The target is the NADH:ubiquinone oxidoreductase 30kDa subunit domain-containing protein from unclassified Candidatus Omnitrophota.

Target sequence: MTIDEIIKNISDRFQSKILNINKSSQKRAYLDIYPKDITEIARYIFKDMGFRFNTASGVDDFDALEILYHFSHDRSGIVISLRAMIKDRQDPHIDTITTITRSAWWIERELHELFGIEFNGNSDLRPLLLPDDWPKGVYPMRKDFPQPKRDSRKS

Starting nanobody (VHH), numbered sequentially along the chain: QVQLVESGGGSVQAGGSLRLSCAASGSISSIIAMGWYRQAPGKQRELVAAILNFRAAVYADFVKGRFTISRDNAKNTVYLQMNSLKPEDTAVYYCKAKVVDPDDLTDDPDYWGQGTQVTVSS

Predicted complex (target, then binder):
């Protein structure tokens, strides 16, 4: 399957739930979605299309907290990334995908710890890296987290 | 089982630099994160820097851009480059690895190194 065939398959299935498509190469595309649609779309890509879940990553784009879910198609080497944009910075939440693949478990703990995103349906969001006495409500990967000043501006 | 060996500590004048290394051995394919912590006398152990998921690095606020964490995946080694050192950076620095149990994803123990002393004099 080509990337265009994969994109068309997903777009035909989900139509208006695919908000934007950015094909960055013949091997890589980004599909923007609503957070509420993550489980349905991820299930289709993982279970029905036979993609493997690689990992997820978080981005604070100041206007939104984004989660990018990366899926690969083994035979073609194509990667499809679902970009879920969480606009509610005060109460960021999204449904868990651990019901689809257990390999998302530690990544959801990481994203919760670093960005403060709640994963509905994941009851085991234990700390992963931060110490036990880390201040509650302080998320080190948020843009509104106090960051050390970079000395490279001065030097 | 994971073993962590730190090196690179020592004494340095304020403004100087040190590079800490932490080499991991054993069941290293199960490591999902590595980081550096420090403990000064009479204080609690605190996070300095951690590296996650190959790309994400987290730094404590007191680092202020002076330290850089990096990983050499081929050697399974994490480094902490410490520049512009201050006397308040004097502490024992510990390496930690977070490990996932492949048979039980709810079992993610921490492994610690023995620690390496960093002393920064005025």
């Amino acid at each position: 399957m080509t990337i265009d065939e994969i994109i068309k398959n997903i777009s035909d299935r989900f139509q208006s739930k695919i908000l934007n498509i950015n094909k960055s190469s013949q091997k890589r595309a980004y599909l923007d979605i609503y957070p509420k649609d993550i489980t349905e779309i991820a299930r289709y890509i993982f279970k029905d299309m036979g993609f493997r879940f690689n990992t997820a990553s978080g981005v604070d784009d100041f206007d939104a907290l984004e989660i990018l879910y990366h899926f690969s198609h083994d035979r073609s080497g194509i990667v499809i990334s679902l970009r879920a944009m969480i606009k509610d910075r005060q109460d960021p939440h999204i449904d868990t995908i651990t019901t689809i693949t257990r390999s998302a478990w530690w990544i959801e703990r990481e994203l919760h710890e670093l960005f403060g995103i709640e994963f509905n349906g994941n009851s085991d969001l234990r700390p992963l890296l931060l110490p036990d006495d880390w201040p509650k409500g302080v998320y080190p990967m948020r843009k509104d987290f106090p960051q050390p000043k970079r000395d490279s501006r001065k030097s | 089982q994971v073993q962590l060996v730190e090196s690179g500590g020592g004494s340095v004048q304020a403004g100087g630099s040190l590079r800490l290394s932490c080499a991991a051995s054993g069941s290293i394919s199960s490591i999902i994160a590595m980081g550096w912590y420090r403990q000064a006398p009479g204080k609690q152990r605190e996070l300095v820097a951690a590296i996650l998921n190959f790309r994400a690095a987290v730094y404590a606020d007191f680092v202020k851009g002076r330290f850089t964490i990096s990983r050499d995946n081929a050697k399974n080694t994490v480094y902490l480059q410490m520049n512009s050192l201050k006397p308040e950076d004097t502490a024992v620095y510990y390496c930690k690895a977070k490990v996932v149990d492949p048979d039980d994803l709810t079992d993610d123990p921490d492994y610690w190194g023995q620690g390496t002393q960093v002393t920064v004099s005025s």

The structures and binding effects described here, however plausible, are computed rather than measured.

## Variant 1: A33→V, N53→Q and T106→I

With A33→V in CDR1, N53→Q in CDR2 and T106→I in CDR3, the nanobody is predicted to bind more weakly than the starting design. Neither molecule can be placed reliably on the target, so contacts cannot explain the difference. The starting sequence remains the working design.

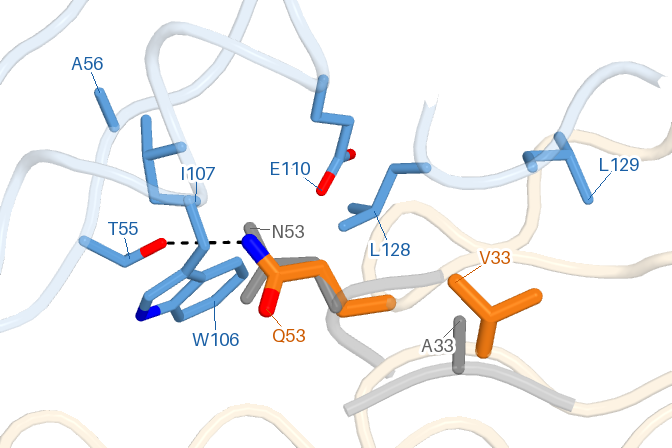
Binder substitutions N53→Q and A33→V are shown near target W106, E110 and L129, with old side chains in gray, new ones in orange and target residues in blue. Dashes in these pictures mark polar contacts in a single prediction; a bond that most other predictions lack is treated as absent in the text.

## Variant 2: K96→P

The substitution K96→P, at the base of CDR3, is expected to reduce affinity. Proline restricts the backbone and removes an amide hydrogen, which could disturb the loop, but the binding mode is too uncertain to confirm this. The binder keeps K96.

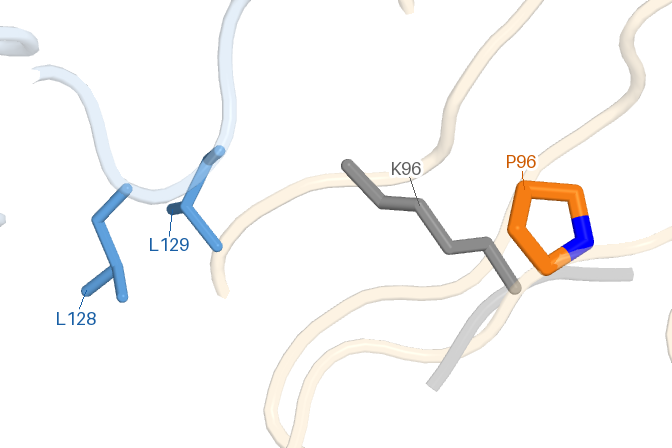
Binder K96→P is shown with target L128 and L129.

## Variant 3: L105→I and D108→E

Pairing L105→I with D108→E in CDR3 leaves predicted binding essentially unchanged. In this model, binder I105 rests against target W105, while binder E108 hydrogen-bonds to target W106 and forms salt bridges with R109 and R126. These contacts are chemically reasonable, but the starting design offers no dependable structure for comparison. Neither substitution is kept.

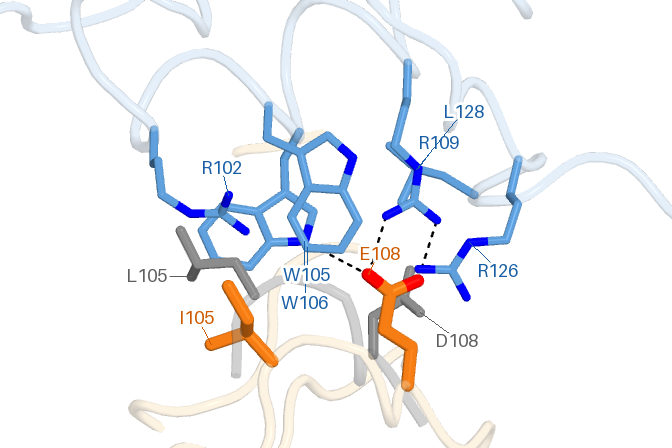
Binder D108→E and L105→I appear beside target W105, W106, R109 and R126.

## Variant 4: L52→Y

In CDR2, L52→Y is predicted to stabilize the complex. Whereas the leucine version has no well-defined placement, binder Y52 lies against target E110, E113, L114, L128 and L129 and hydrogen-bonds to E113. Tyrosine probably suits this mixed surface because its ring can cover the leucines while its hydroxyl meets a carboxylate. This variant becomes the working design.

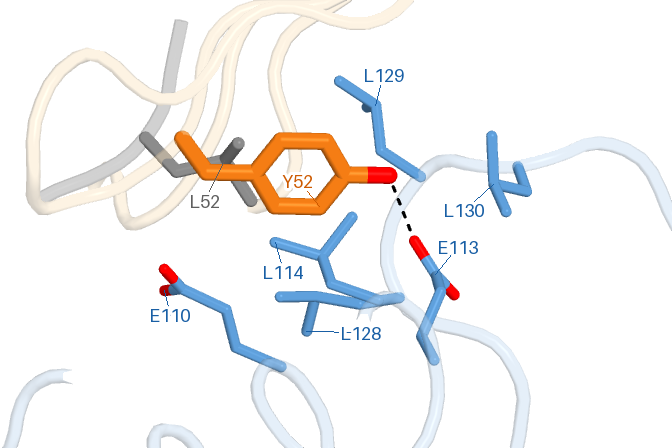
Binder L52→Y is shown among target E110, E113, L114, L128 and L129.

## Variant 5: Y52→K and Y59→F

The CDR2 pair Y52→K and Y59→F is strongly disfavored by the calculation. The nanobody no longer has a reliable position on the target. Binder Y59 only grazes target K149 in the working design, so the loss of Y52 is the likelier cause: lysine could complement the nearby glutamates but offers the leucines no ring. Both tyrosines stay.

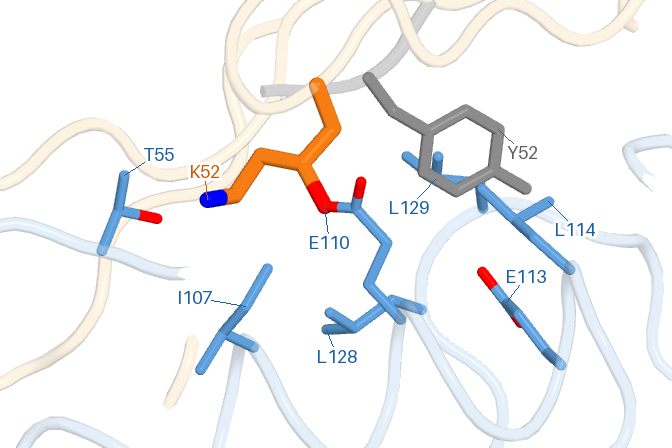
Binder Y52→K is drawn with target E110, E113, L114, L128 and L129.

## Variant 6: F54→L and V58→I

Expected affinity is about the same after F54→L and V58→I in CDR2. Binder L54 keeps the phenylalanine's contacts with target S57 and I107 and adds T55. Binder I58 retains target P140 and exchanges W134 for L114, L130 and M141, while binder A56 loses its packing against M141. Gains and losses may cancel, and the working design is unchanged.

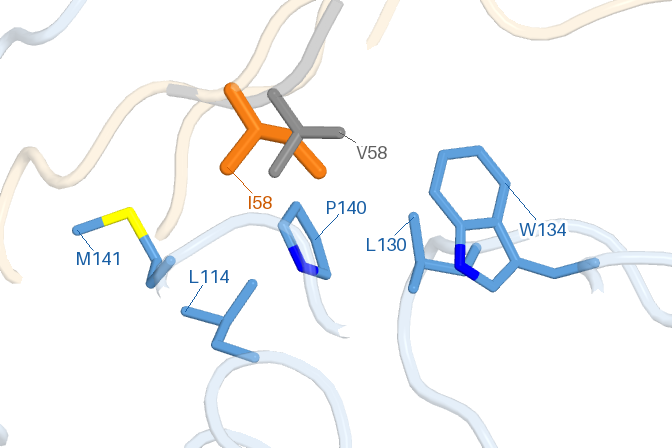
Binder V58→I is shown with target L114, L130, W134, P140 and M141.

## Variant 7: V58→S, L105→N and D108→N

Together, V58→S, L105→N and D108→N are predicted to diminish binding. Binder S58 keeps target P140 but loses W134. At binder position 105, asparagine still meets target W105 but trades packing against R102 and W106 for hydrogen bonds to R109 and R126.

The neutral binder N108 gives up the salt bridges to those two arginines, although its neighbor D107 takes them over, and binder K96 loses contact with target L129. Reduced nonpolar packing may explain the result, but no single substitution can be blamed. None is adopted.

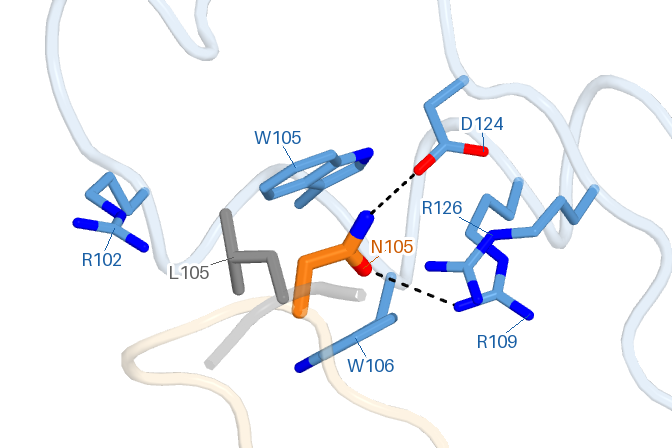
Binder L105→N appears with target R102, W105, W106, R109 and R126.

## Variant 8: Y52→N and L105→Y

The combination of Y52→N and L105→Y is predicted to destabilize the complex. Binder N52 hydrogen-bonds to target E110 but lacks the tyrosine's packing and its bond to E113. Binder Y105 keeps target R102 and W105 but loses W106. The nanobody also shifts, and its A50 and K96 leave target L129. Poorer coverage of the target's leucines is a plausible cause, and the variant is set aside.

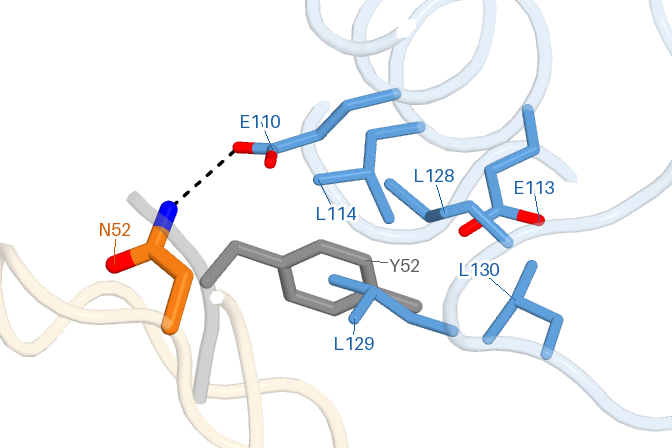
Binder Y52→N is shown beside target E110, E113, L114, L128 and L129.

## Variant 9: Y52→L and F54→N

A nanobody carrying Y52→L and F54→N is predicted to bind more weakly than the working design. Its placement is uncertain, as in the starting design, which also has leucine at position 52. This fits an anchoring role for binder Y52, although replacing F54, which lies against target S57 and I107, may contribute. Neither change is carried forward.

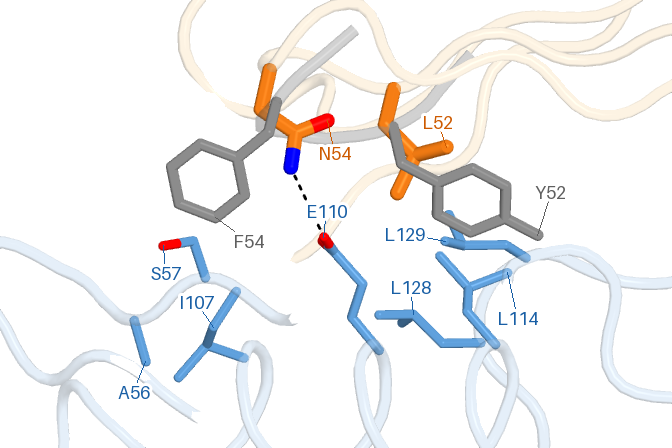
Binder Y52→L and F54→N are drawn near target S57, I107, E110, L114 and L128.

## Variant 10: Y59→N, D104→G and D108→N

The substitutions Y59→N, D104→G and D108→N are jointly expected to reduce affinity. Binder positions 59 and 104 make at most marginal contact before or after. Binder N108 again loses the salt bridges to target R109 and R126, while binder D107 now pairs with R109 and lies against target W106 and R126. Binder L105 also loses its packing with target W105. The rearranged loop seems to compensate only partly, and the working design stands.

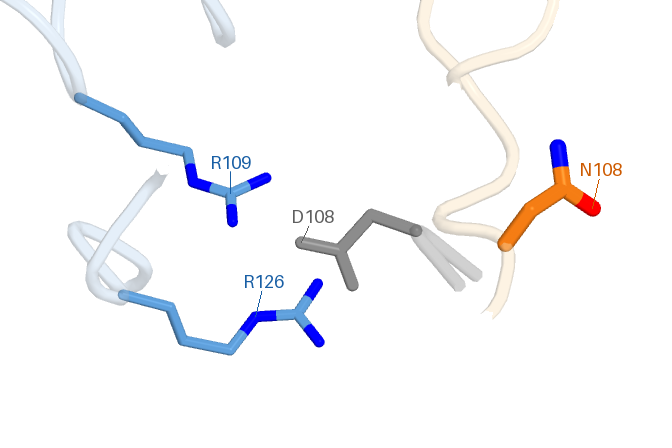
Binder D108→N is shown with target R109 and R126.

## Variant 11: F54→S and P102→F

Introducing F54→S in CDR2 and P102→F in CDR3 is predicted to boost binding. At binder position 54, a hydrogen bond to target E110 replaces packing against S57 and I107. Binder F102 meets target W106, whereas the proline only brushes R102. Elsewhere in the binder, framework Y37 gains target P131 and A56 loses its packing with M141. The polar bond, the aromatic contact or both may be responsible, and both substitutions enter the working design.

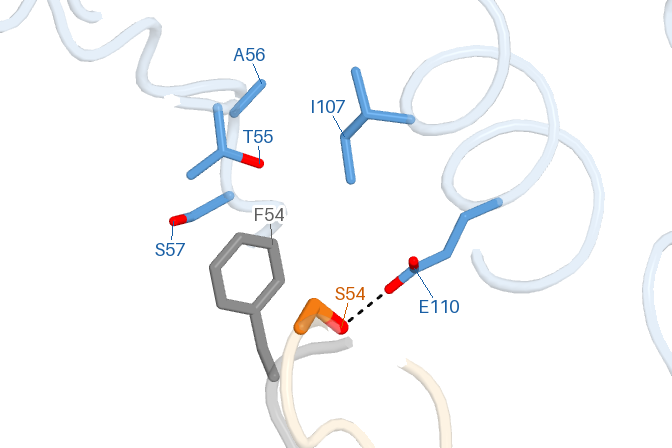
Binder F54→S appears beside target S57, I107 and E110.

## Variant 12: Y52→H and L105→R

With Y52→H and L105→R, the nanobody is predicted to bind far more weakly. Binder H52 preserves most of the tyrosine's contacts, including the hydrogen bond to target E113, although binder K96 loses target L129. Binder R105 contacts target R102 and W105 as leucine does, but brings a positive charge close to R102. Repulsion is a reasonable explanation, possibly compounded by the smaller ring at position 52. The pair is rejected.

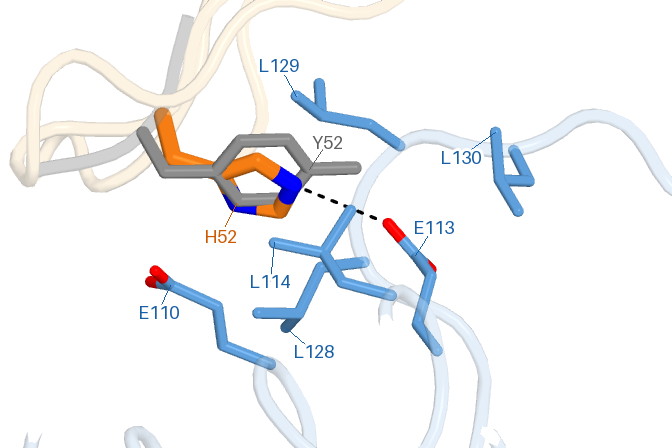
Binder Y52→H is shown among target E110, E113, L114, L128 and L129.

## Variant 13: I32→L, A56→N and V58→I

The calculation favors I32→L in CDR1 combined with A56→N and V58→I in CDR2. Binder L32 contacts target W106 and L128, just as isoleucine does. Where binder A56 only skims the surface, N56 hydrogen-bonds to target E110 and packs against L114 and M141. Binder I58 adds target L114 and M141 to the existing P140 contact, while binder F102 loses target W106.

Because V58→I brings no net gain in variant 6, N56 is a tempting explanation, but its effect is not isolated. All three substitutions are carried forward.

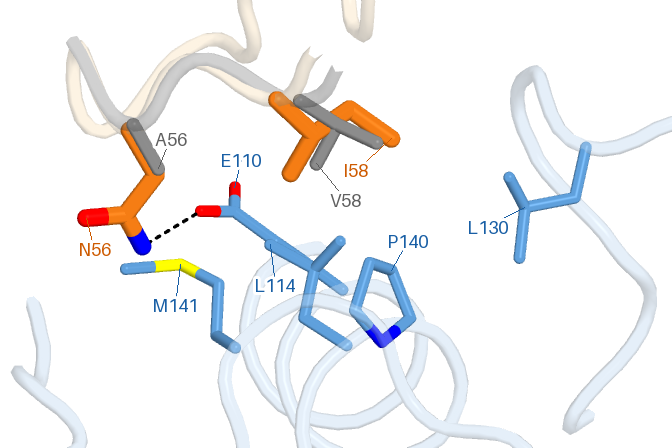
Binder V58→I and A56→N are drawn with target E110, L114, P140 and M141.

## Variant 14: N53→R and K98→R

The pair N53→R in CDR2 and K98→R in CDR3 is expected to enhance affinity. Binder N53 scarcely reaches target E110, whereas R53 lies against W106, which binder L32 now leaves. Binder R98 keeps the lysine's packing with target L128 and adds hydrogen bonds to the backbone of P127 and L128, though it too sits near the positive R109. Arginine's flat, donor-rich guanidinium group suits both aromatic rings and backbone carbonyls, so either site could supply the gain. Both arginines join the working design.

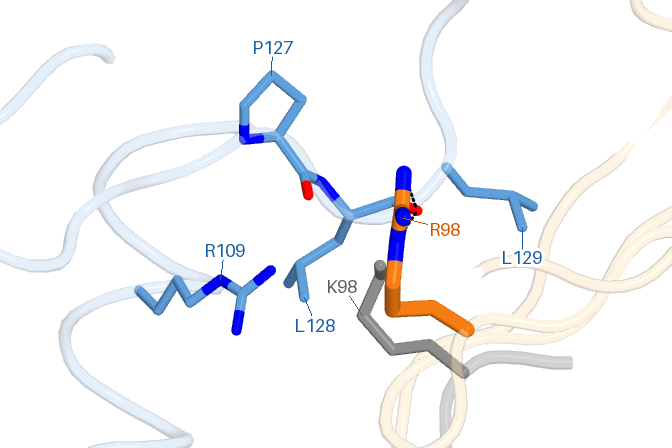
Binder K98→R is shown with target R109, P127, L128 and L129.

## Variant 15: A33→H and S54→K

Combining A33→H with S54→K is predicted to destabilize the complex severely. In the working design, binder A33 sits against target L129, and binder S54 contacts target W106 and hydrogen-bonds to E110. The variant yields no trustworthy arrangement, so crowding by histidine and loss of the serine's bonding remain conjectures. The binder retains A33 and S54.

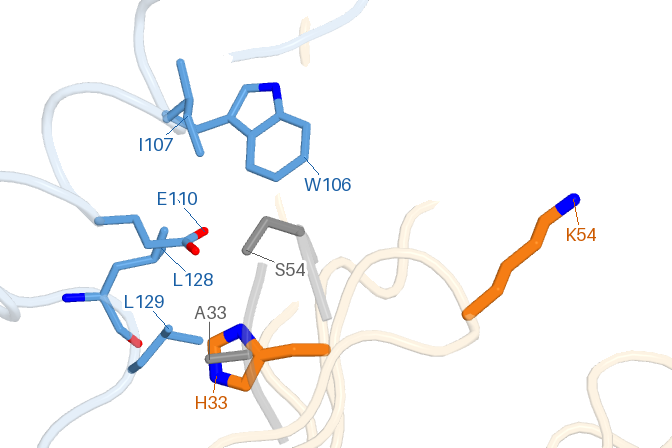
Binder A33→H and S54→K appear near target W106, E110, L128 and L129.

## Variant 16: Y52→F, I58→Y and L105→I

The set Y52→F, I58→Y and L105→I is disfavored by the calculation. Binder F52 still covers the target's leucines but has no hydroxyl for E113. Binder Y58 keeps target P140 and exchanges L114 for W134 and F145. Binder I105 makes only glancing contacts, losing the leucine's packing with target W105 and its backbone hydrogen bond to R126. Any of these losses could matter, and none of the substitutions is kept.

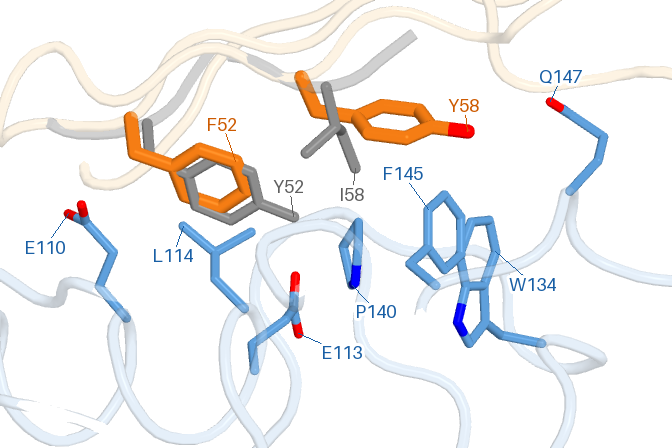
Binder Y52→F and I58→Y are shown with target E113, L114, W134, P140 and F145.

## The final design

The best design overall is variant 14, which is predicted to bind far more tightly than the starting nanobody and has a confidently modelled interface. It carries I32→L, L52→Y, N53→R, F54→S, A56→N, V58→I, K98→R and P102→F.

Final sequence: QVQLVESGGGSVQAGGSLRLSCAASGSISSILAMGWYRQAPGKQRELVAAIYRSRNAIYADFVKGRFTISRDNAKNTVYLQMNSLKPEDTAVYYCKARVVDFDDLTDDPDYWGQGTQVTVSS

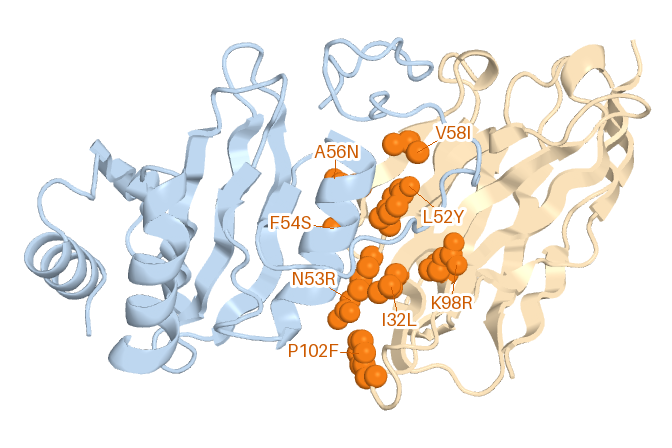
The whole final complex is shown with the target in pale blue, the binder in pale orange and side chains that differ from the start as orange spheres.

## What the target asks of a binder

The predictions favor a binder that covers the target's leucines while hydrogen-bonding to the adjacent glutamates. Tyrosine at binder position 52 does both, and it is the only substitution whose benefit is seen in isolation. Around it, the favored combinations place compact polar residues, S54 and N56, against target E110, and the aliphatic I58 against target L114 and P140.

The target loop from P127 to P131 is met by binder L32, A33, Y37, A50, K96 and R98, with Y37 and R98 bonding to its backbone. Binder R53 and L105 cover target W106 and W105, respectively, and the acidic binder D108 pairs with target R109 and R126.

The calculations argue against proline at binder position 96 and against replacing Y52. They also disfavor variants that neutralize D108, put a positive charge at 105, or enlarge A33 and S54 together. Except for the proline, these warnings come from combined substitutions and are less certain for any single position.